Target, Fe-S metabolism associated domain-containing protein: MNPVLPEQAQEALDAFGHTASWEQRARLLLQWGERLAPLAEHERQEEHRVHGCESLVWLLGEQRDGHWRFRADSDARLIRGLLAVLLARVDGIETRELARLDLNDWFTCLGLSRQLSPSRSNGLNAVLQRMRELAGQTAG

Starting nanobody, numbered sequentially along the chain: EVKLVESGGGLVQPGGSLRLSCAASGSISSFFILGWYRQTPGKQRDLVADILSDGRTRYGDSVKGRFTISRDNTKNTVYLQMNSLKPEDTAVYYCYGDGFDLGEYWGQGTQVTVSS

Predicted starting complex, target first:
């Protein structure tokens, strides 16, 4: 049986699958960023910073019953879109599945991978690595 | 290598105007989004205004009606016209771009000081 994607991940696949150009995908990405709930000011602090990103990025995660839920924010609106689609993929993810997640495969499915600069790809990988670190701290 | 360079900052009295410019080393038609952010010491950067490749604009709530963003592809420049300036507009203003490669580019910043 194929694993069931989180609901928002399936929504993202459907939405991006209807785009015909990079301009449409970029605008859709901005729309997804608008859906990202902003973090409170006390949560946008150094302890939650993800380093290795050129924009400011914050990440929080919590585990309930072996499943992870992350929240993130950024000062750059297009980055908020990239974070929103990443969060959609990992919503409710189990620690072991998170450890095996192929970030490039996910963004390729959305039609975004060809457009990512090296610095943007490195920043997204830094976010995923931070998610894995948070999950590893609680697995112990 | 694409670089964004700001100019036009300075000291101005409350109620005054300034025009910021941001020149790109490559064509600004290479940017899906161009805009301006500002930062005061000890605070996080805030969106001031941005403009998409199709001409649509957005403004931060505190500057709506006072600031106007525009782009001129023939001069490879994005502008921020700032009118009715207030002391709370004092900040370092950064040019920001996001290209068709979904890469982000930031300028070095220009100081705007609004004070009597």
């Amino acid at each position: 049986m194929n694993p069931v994607l989180p609901e928002q991940a399936q929504e993202a696949l459907d939405a991006f699958g209807h785009t015909a150009s990079w301009e449409q995908r970029a605008r859709l990405l901005l729309q997804w960023g608008e859906r990202l709930a902003p973090l409170a000011e006390h949560e946008r602090q150094e302890e939650h910073r993800v380093h290795g990103c050129e924009s400011l990025v914050w990440l929080l995660g919590e585990q309930r019953d072996g499943h992870w839920r992350f929240r993130a924010d950024s000062d750059a609106r297009l980055i908020r879109g990239l974070l929103a689609v990443l969060l959609a993929r990992v919503d409710g993810i189990e620690t072991r599945e998170l450890a095996r997640l192929d970030l490039n495969d996910w963004f390729t499915c959305l039609g975004l991978s060809r457009q990512l600069s090296p610095s943007r790809s490195n920043g997204l990988n830094a976010v995923l690595q931070r998610m894995r670190e948070l999950a590893g701290q609680t697995a112990g | 290598e694409v670089k964004l360079v700001e100019s036009g900052g300075g000291l101005v009295q409350p109620g005054g105007s300034l025009r910021l410019s941001c020149a790109a080393s490559g064509s600004i038609s290479s940017f899906f989004i161009l805009g301006w952010y500002r930062q005061t010491p000890g605070k996080q950067r805030d969106l001031v205004a941005d403009i998409l490749s199709d001409g649509r604009t957005r403004y931060g709530d505190s500057v709506k009606g006072r600031f106007t963003i525009s782009r001129d592809n023939t001069k490879n420049t994005v502008y921020l016209q700032m009118n009715s300036l207030k002391p709370e507009d004092t900040a370092v203003y950064y040019c920001y771009g996001d290209g068709f490669d979904l890469g982000e580019y930031w300028g070095q910043g220009t100081q705007v000081t609004v004070s009597s």

All structures and binding changes here were computed predictions, and none was measured.

## Mutant 1: Phe100Trp

Introduced into the starting design, phenylalanine 100 to tryptophan in CDR3 produced a predicted loss in binding. Phe100 had rested against the target's Trp22. The mutant could not be placed reliably on the target, so its contacts offered no explanation. The starting design remained the baseline.

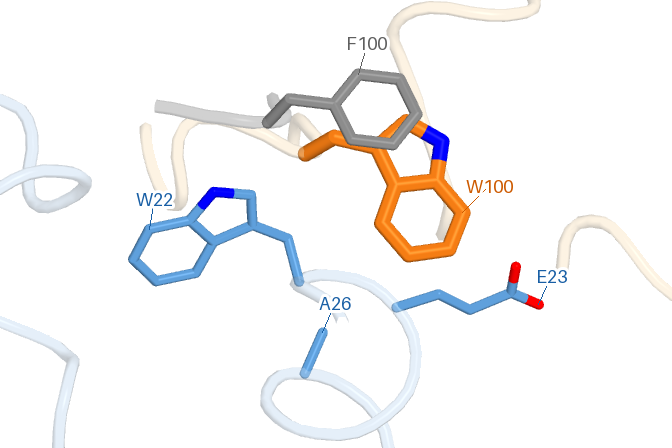
Phenylalanine 100 to tryptophan near Trp22, Glu23 and Ala26, with the old side chain gray, the new one orange and target residues blue. Dashes in these pictures mark polar contacts in a single prediction; the description keeps to bonds found in a majority of the models.

## Mutant 2: Phe32Ile

The binder carrying phenylalanine 32 to isoleucine in CDR1 was predicted to outperform the baseline. Isoleucine kept the contacts with the target's Ala26, Arg27 and Leu30 but gave up Trp22. Elsewhere, binder Arg56 gained a salt bridge to target Glu34, while binder Asp54 lost one to Arg27. A smaller aliphatic side chain may have seated better against this helix. The mutant became the baseline.

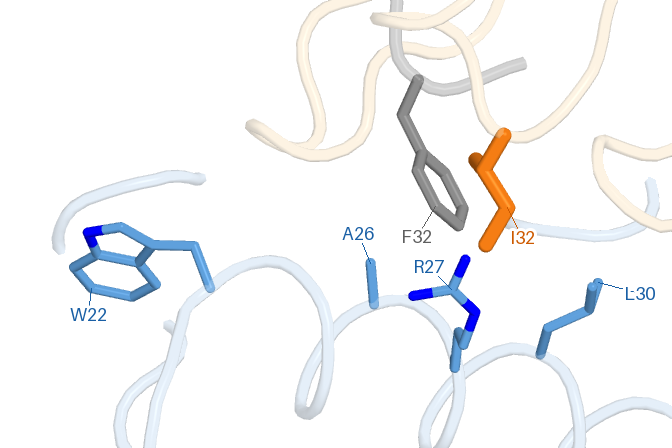
Phenylalanine 32 to isoleucine, with target Trp22, Ala26, Arg27 and Leu30.

## Mutant 3: Asp50Tyr

Following aspartate 50 to tyrosine in CDR2, the target was predicted to be bound far worse than by the baseline. Asp50 had formed a salt bridge with the target's Arg77, and the mutant's binding geometry was uncertain. A bulky, neutral ring probably could not replace that charge pairing. Asp50 stayed.

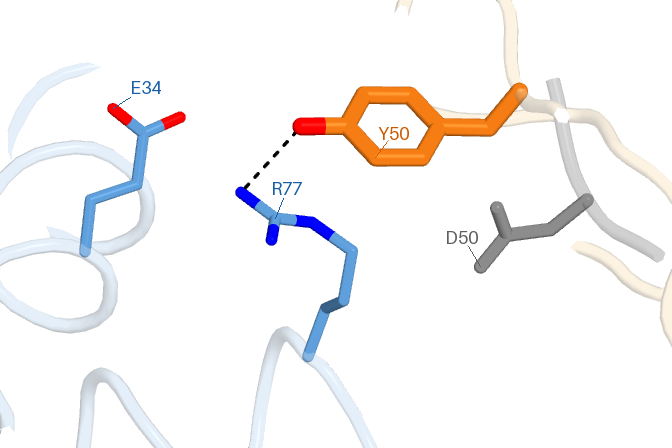
Aspartate 50 to tyrosine, with target Glu34 and Arg77.

## Mutant 4: Phe100Trp with Ile32

When the Ile32 baseline carried phenylalanine 100 to tryptophan, its predicted affinity fell sharply. Phe100 had lain against the target's Glu23 and Arg27. Tryptophan left Arg27, touched Trp22, Glu23 and Ala26, and made a backbone hydrogen bond to Trp22. Binder Ile32 also lost Arg27, and Leu102 lost Ala26, suggesting that the larger ring displaced its neighbors. The mutation was discarded.

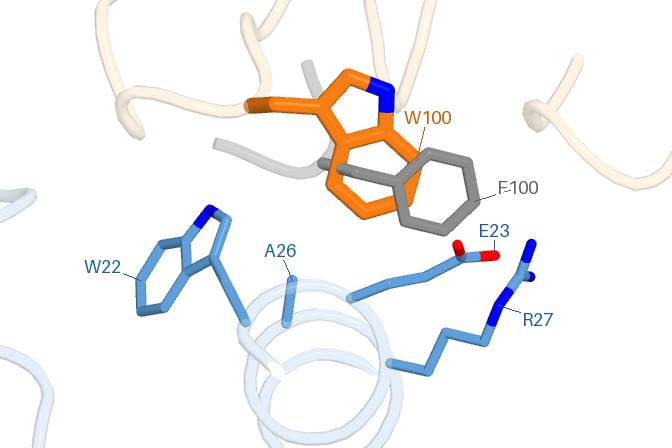
Phenylalanine 100 to tryptophan, with target Trp22, Glu23, Ala26 and Arg27.

## Mutant 5: Asp98Leu

For the aspartate 98 to leucine mutant in CDR3, expected binding was on par with the baseline's. Leucine kept the contact with the target's Leu78 but could not form the salt bridge to Arg120. The binder also docked differently, so the tie did not show that the bridge was dispensable in the original arrangement. Asp98 remained.

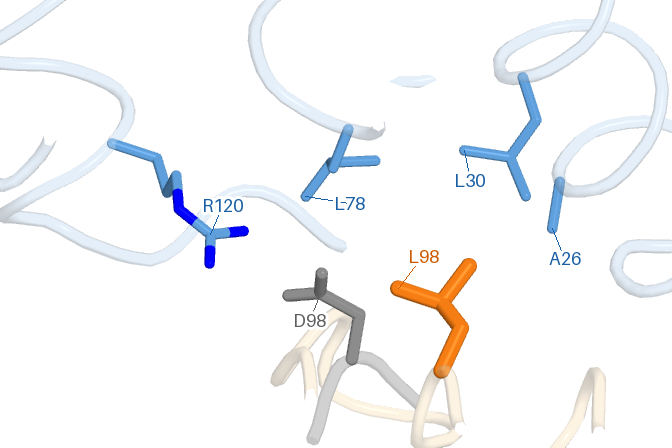
Aspartate 98 to leucine, with target Ala26, Leu30, Leu78 and Arg120.

## Mutant 6: Leu52Pro

With leucine 52 to proline in CDR2, predicted binding held. Leucine had touched the target's Leu30 and Arg77, whereas proline reached only Arg77. Binder Arg56 gained a backbone hydrogen bond to Arg77, which may have offset the lost hydrophobic contact. The baseline was unchanged.

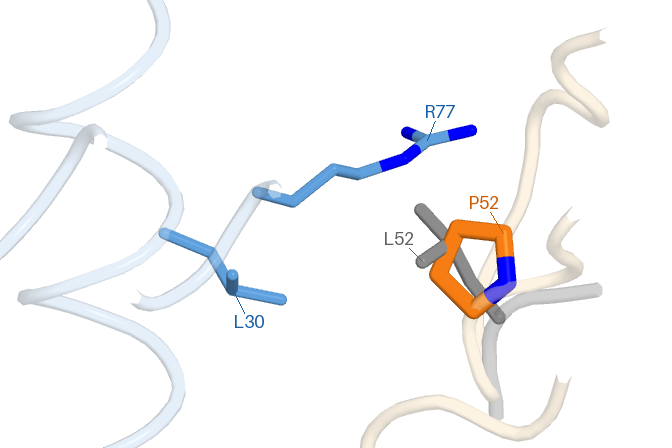
Leucine 52 to proline, with target Leu30 and Arg77.

## Mutant 7: Ile33Val

Isoleucine 33 to valine in CDR1 produced a predicted gain in binding. Isoleucine had contacted the target's Arg77, and valine touched Leu30 as well. Being a carbon smaller but still branched and hydrophobic, it perhaps let the loop settle closer. This mutant, with Ile32 and Val33, became the baseline.

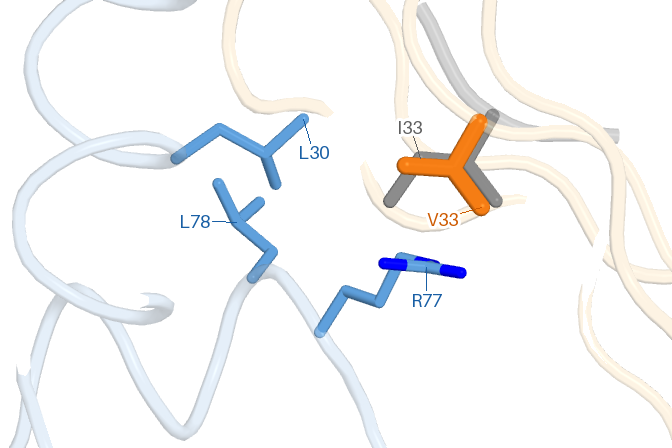
Isoleucine 33 to valine, with target Leu30, Arg77 and Leu78.

## Mutant 8: Leu102Gly

The binder carrying leucine 102 to glycine in CDR3 was predicted to underperform the baseline. Leucine had nestled among the target's Ala26, Leu29, Leu78 and Gln115, while glycine offered only a backbone hydrogen bond to Arg120. Removing the side chain likely left a largely hydrophobic patch unfilled. Leu102 was retained.

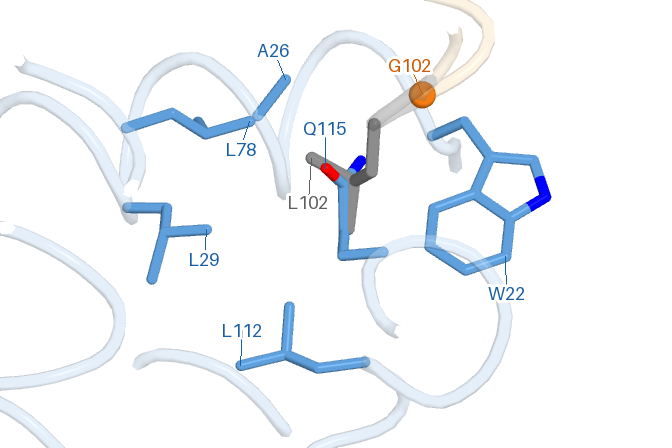
Leucine 102 to glycine, with target Trp22, Ala26, Leu29, Leu78, Leu112 and Gln115.

## Mutant 9: Asp101Gly

After aspartate 101 to glycine in CDR3, the target was predicted to be bound less well. Aspartate had only grazed the target's Gln115, and glycine lightly brushed Trp22 and Gln115. The larger changes were indirect: binder Ile32 and Phe100 lost Arg27, Val33 lost Leu30, and Phe100 gained Ala26. Glycine may have made the loop too flexible. It was not kept.

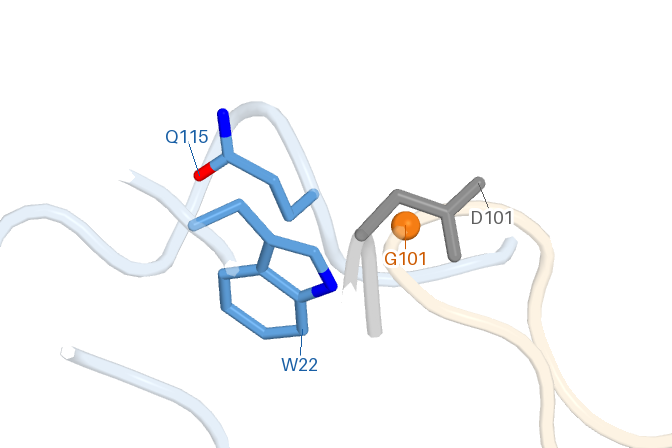
Aspartate 101 to glycine, with target Trp22 and Gln115.

## Mutant 10: Asp101Glu

When the binder carried aspartate 101 to glutamate, its predicted affinity held steady. Glutamate stayed peripheral, skimming the target's Arg114 and Ser117 as well as Gln115. Binder Ile32 again lost Arg27 and Val33 lost Leu30, so those losses alone could not explain the glycine result. Here Phe100 gained Ala26, Leu78 and Gln115, possibly compensating. The baseline kept Asp101.

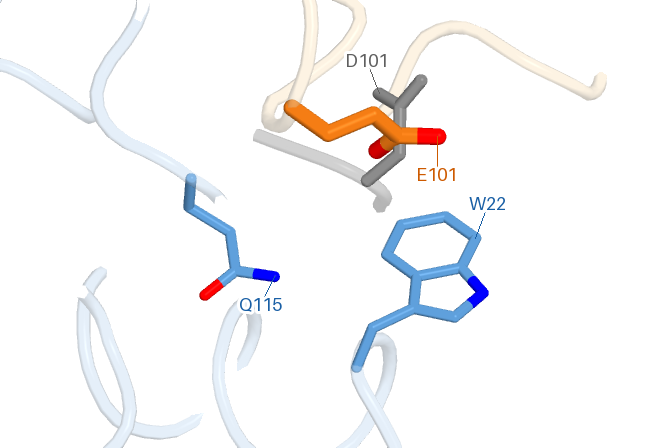
Aspartate 101 to glutamate, with target Trp22 and Gln115.

## Mutant 11: Thr57Arg

For threonine 57 to arginine in CDR2, expected binding was level with the baseline's. Both residues made only marginal contact with the target's Arg77, so the added length and positive charge probably lay outside the interface. The mutation was not carried forward.

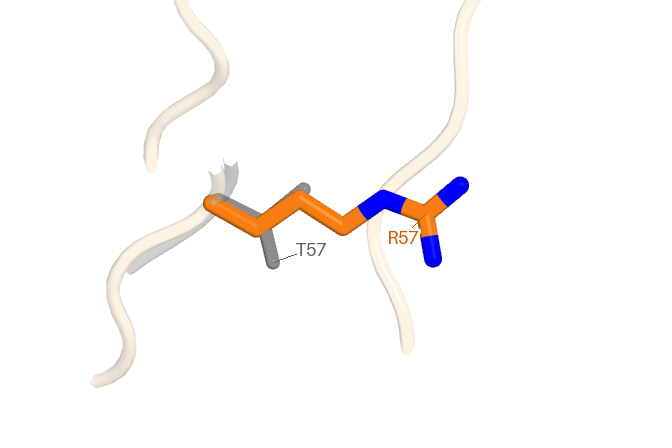
Threonine 57 to arginine, with no target residue near enough to be drawn.

## Mutant 12: Arg58Leu

With arginine 58 to leucine in CDR2, predicted binding worsened greatly. Arg58 had lain against the target's Arg77 despite their like charges, and leucine kept that contact without the repulsion. However, binder Val33 lost Arg77, Phe100 lost Arg27 and Leu102 lost Ala26. Arginine's long, polar side chain may have helped orient the whole binder, and it stayed.

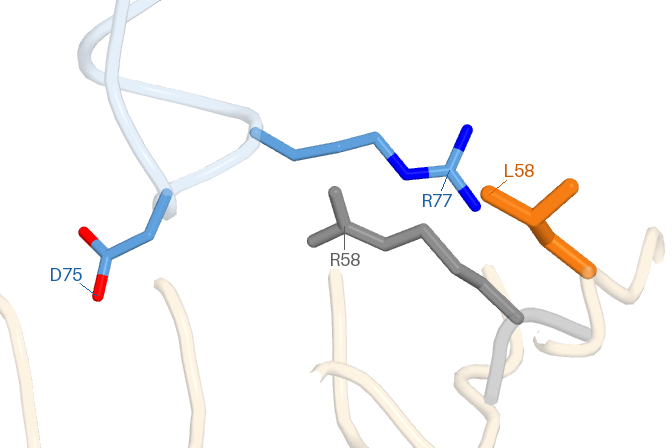
Arginine 58 to leucine, with target Asp75 and Arg77.

## Mutant 13: Ile32Val

Introduced into the baseline, isoleucine 32 to valine in CDR1 produced no net change in predicted binding. Isoleucine had touched the target's Ala26, Arg27 and Leu30, and valine retained only Leu30. A compact hydrophobic side chain against Leu30 apparently sufficed. Ile32 remained.

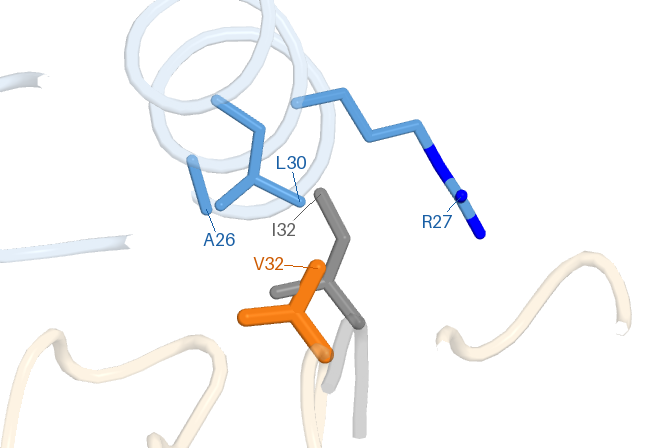
Isoleucine 32 to valine, with target Ala26, Arg27 and Leu30.

## Mutant 14: Asp98Glu

The binder carrying aspartate 98 to glutamate in CDR3 was predicted to outperform the baseline. Glutamate preserved the contact with the target's Leu78 and the salt bridge to Arg120. It also reached Ala76 and hydrogen-bonded to the backbone of Arg77 and Leu78. The extra methylene probably brought the carboxylate within reach of those backbone amides. Although binder Val33 lost Leu30, this mutant became the baseline.

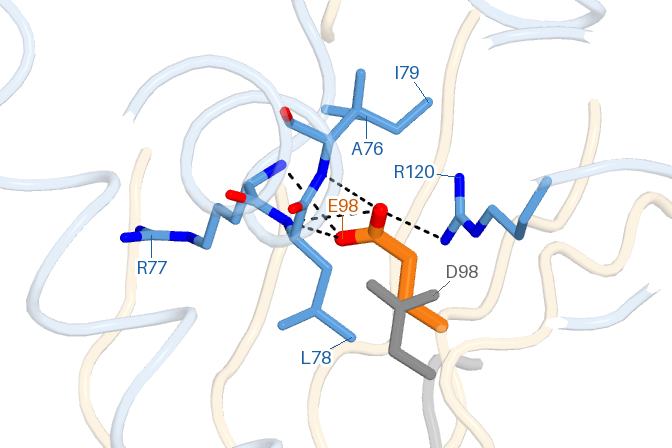
Aspartate 98 to glutamate, with target Ala76, Arg77, Leu78, Ile79 and Arg120.

## Mutant 15: Phe100Gln

Following phenylalanine 100 to glutamine in CDR3, the target was predicted to be bound much more weakly. Phe100 had rested on the target's Glu23 and Arg27 and made a backbone hydrogen bond to Gln115. Glutamine made only a backbone hydrogen bond to Trp22, and binder Ile32 and Ser53 both lost Arg27. Taken with the tryptophan mutants, this suggested that the site suited a ring of phenylalanine's size. The mutation was discarded.

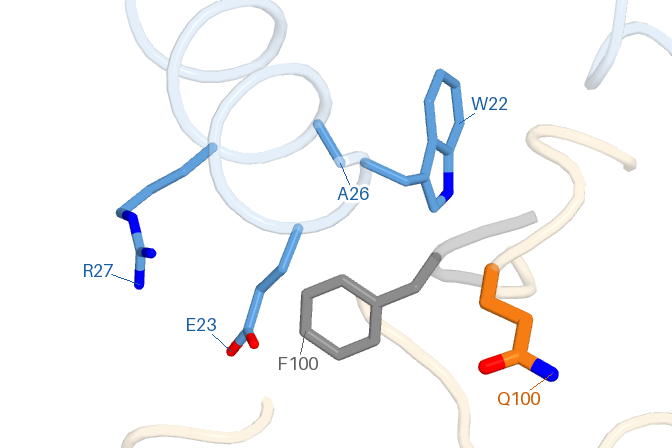
Phenylalanine 100 to glutamine, with target Trp22, Glu23, Ala26 and Arg27.

## Best design and the target's preferences

The best design was mutant 14, which combined phenylalanine 32 to isoleucine, isoleucine 33 to valine and aspartate 98 to glutamate. Its predicted binding was far better than the starting design's, with moderate confidence in the modelled interface.

Final sequence: EVKLVESGGGLVQPGGSLRLSCAASGSISSFIVLGWYRQTPGKQRDLVADILSDGRTRYGDSVKGRFTISRDNTKNTVYLQMNSLKPEDTAVYYCYGEGFDLGEYWGQGTQVTVSS

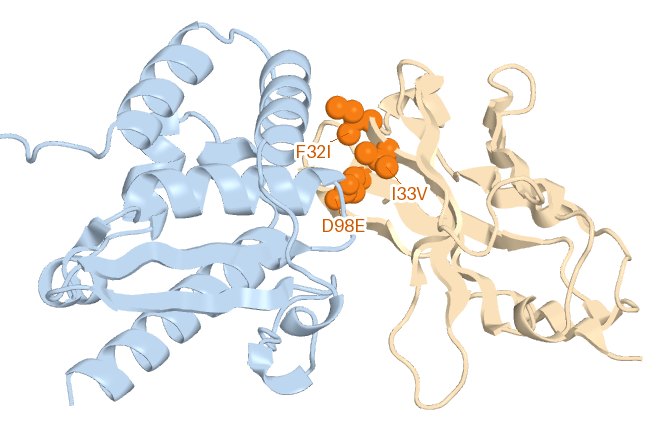
The final complex, with the target pale blue, the binder pale orange and the side chains that differ from the start as orange spheres.

The predictions favored well-sized hydrophobic side chains against the target helix running from Trp22 to Leu30: isoleucine or valine at binder position 32, phenylalanine at 100 and leucine at 102. Around the target's Arg77, they favored a compact valine at 33, a salt-bridging aspartate at 50 and arginine at 58, despite its like charge. At 98 they favored glutamate, which paired with target Arg120 while reaching the backbone of Arg77 and Leu78.

The substitutions they disfavored were tyrosine at 50, leucine at 58, tryptophan or glutamine at 100, and glycine at 101 or 102, and phenylalanine at 32 fared worse than isoleucine. Proline at 52, arginine at 57 and glutamate at 101 were tolerated without predicted benefit.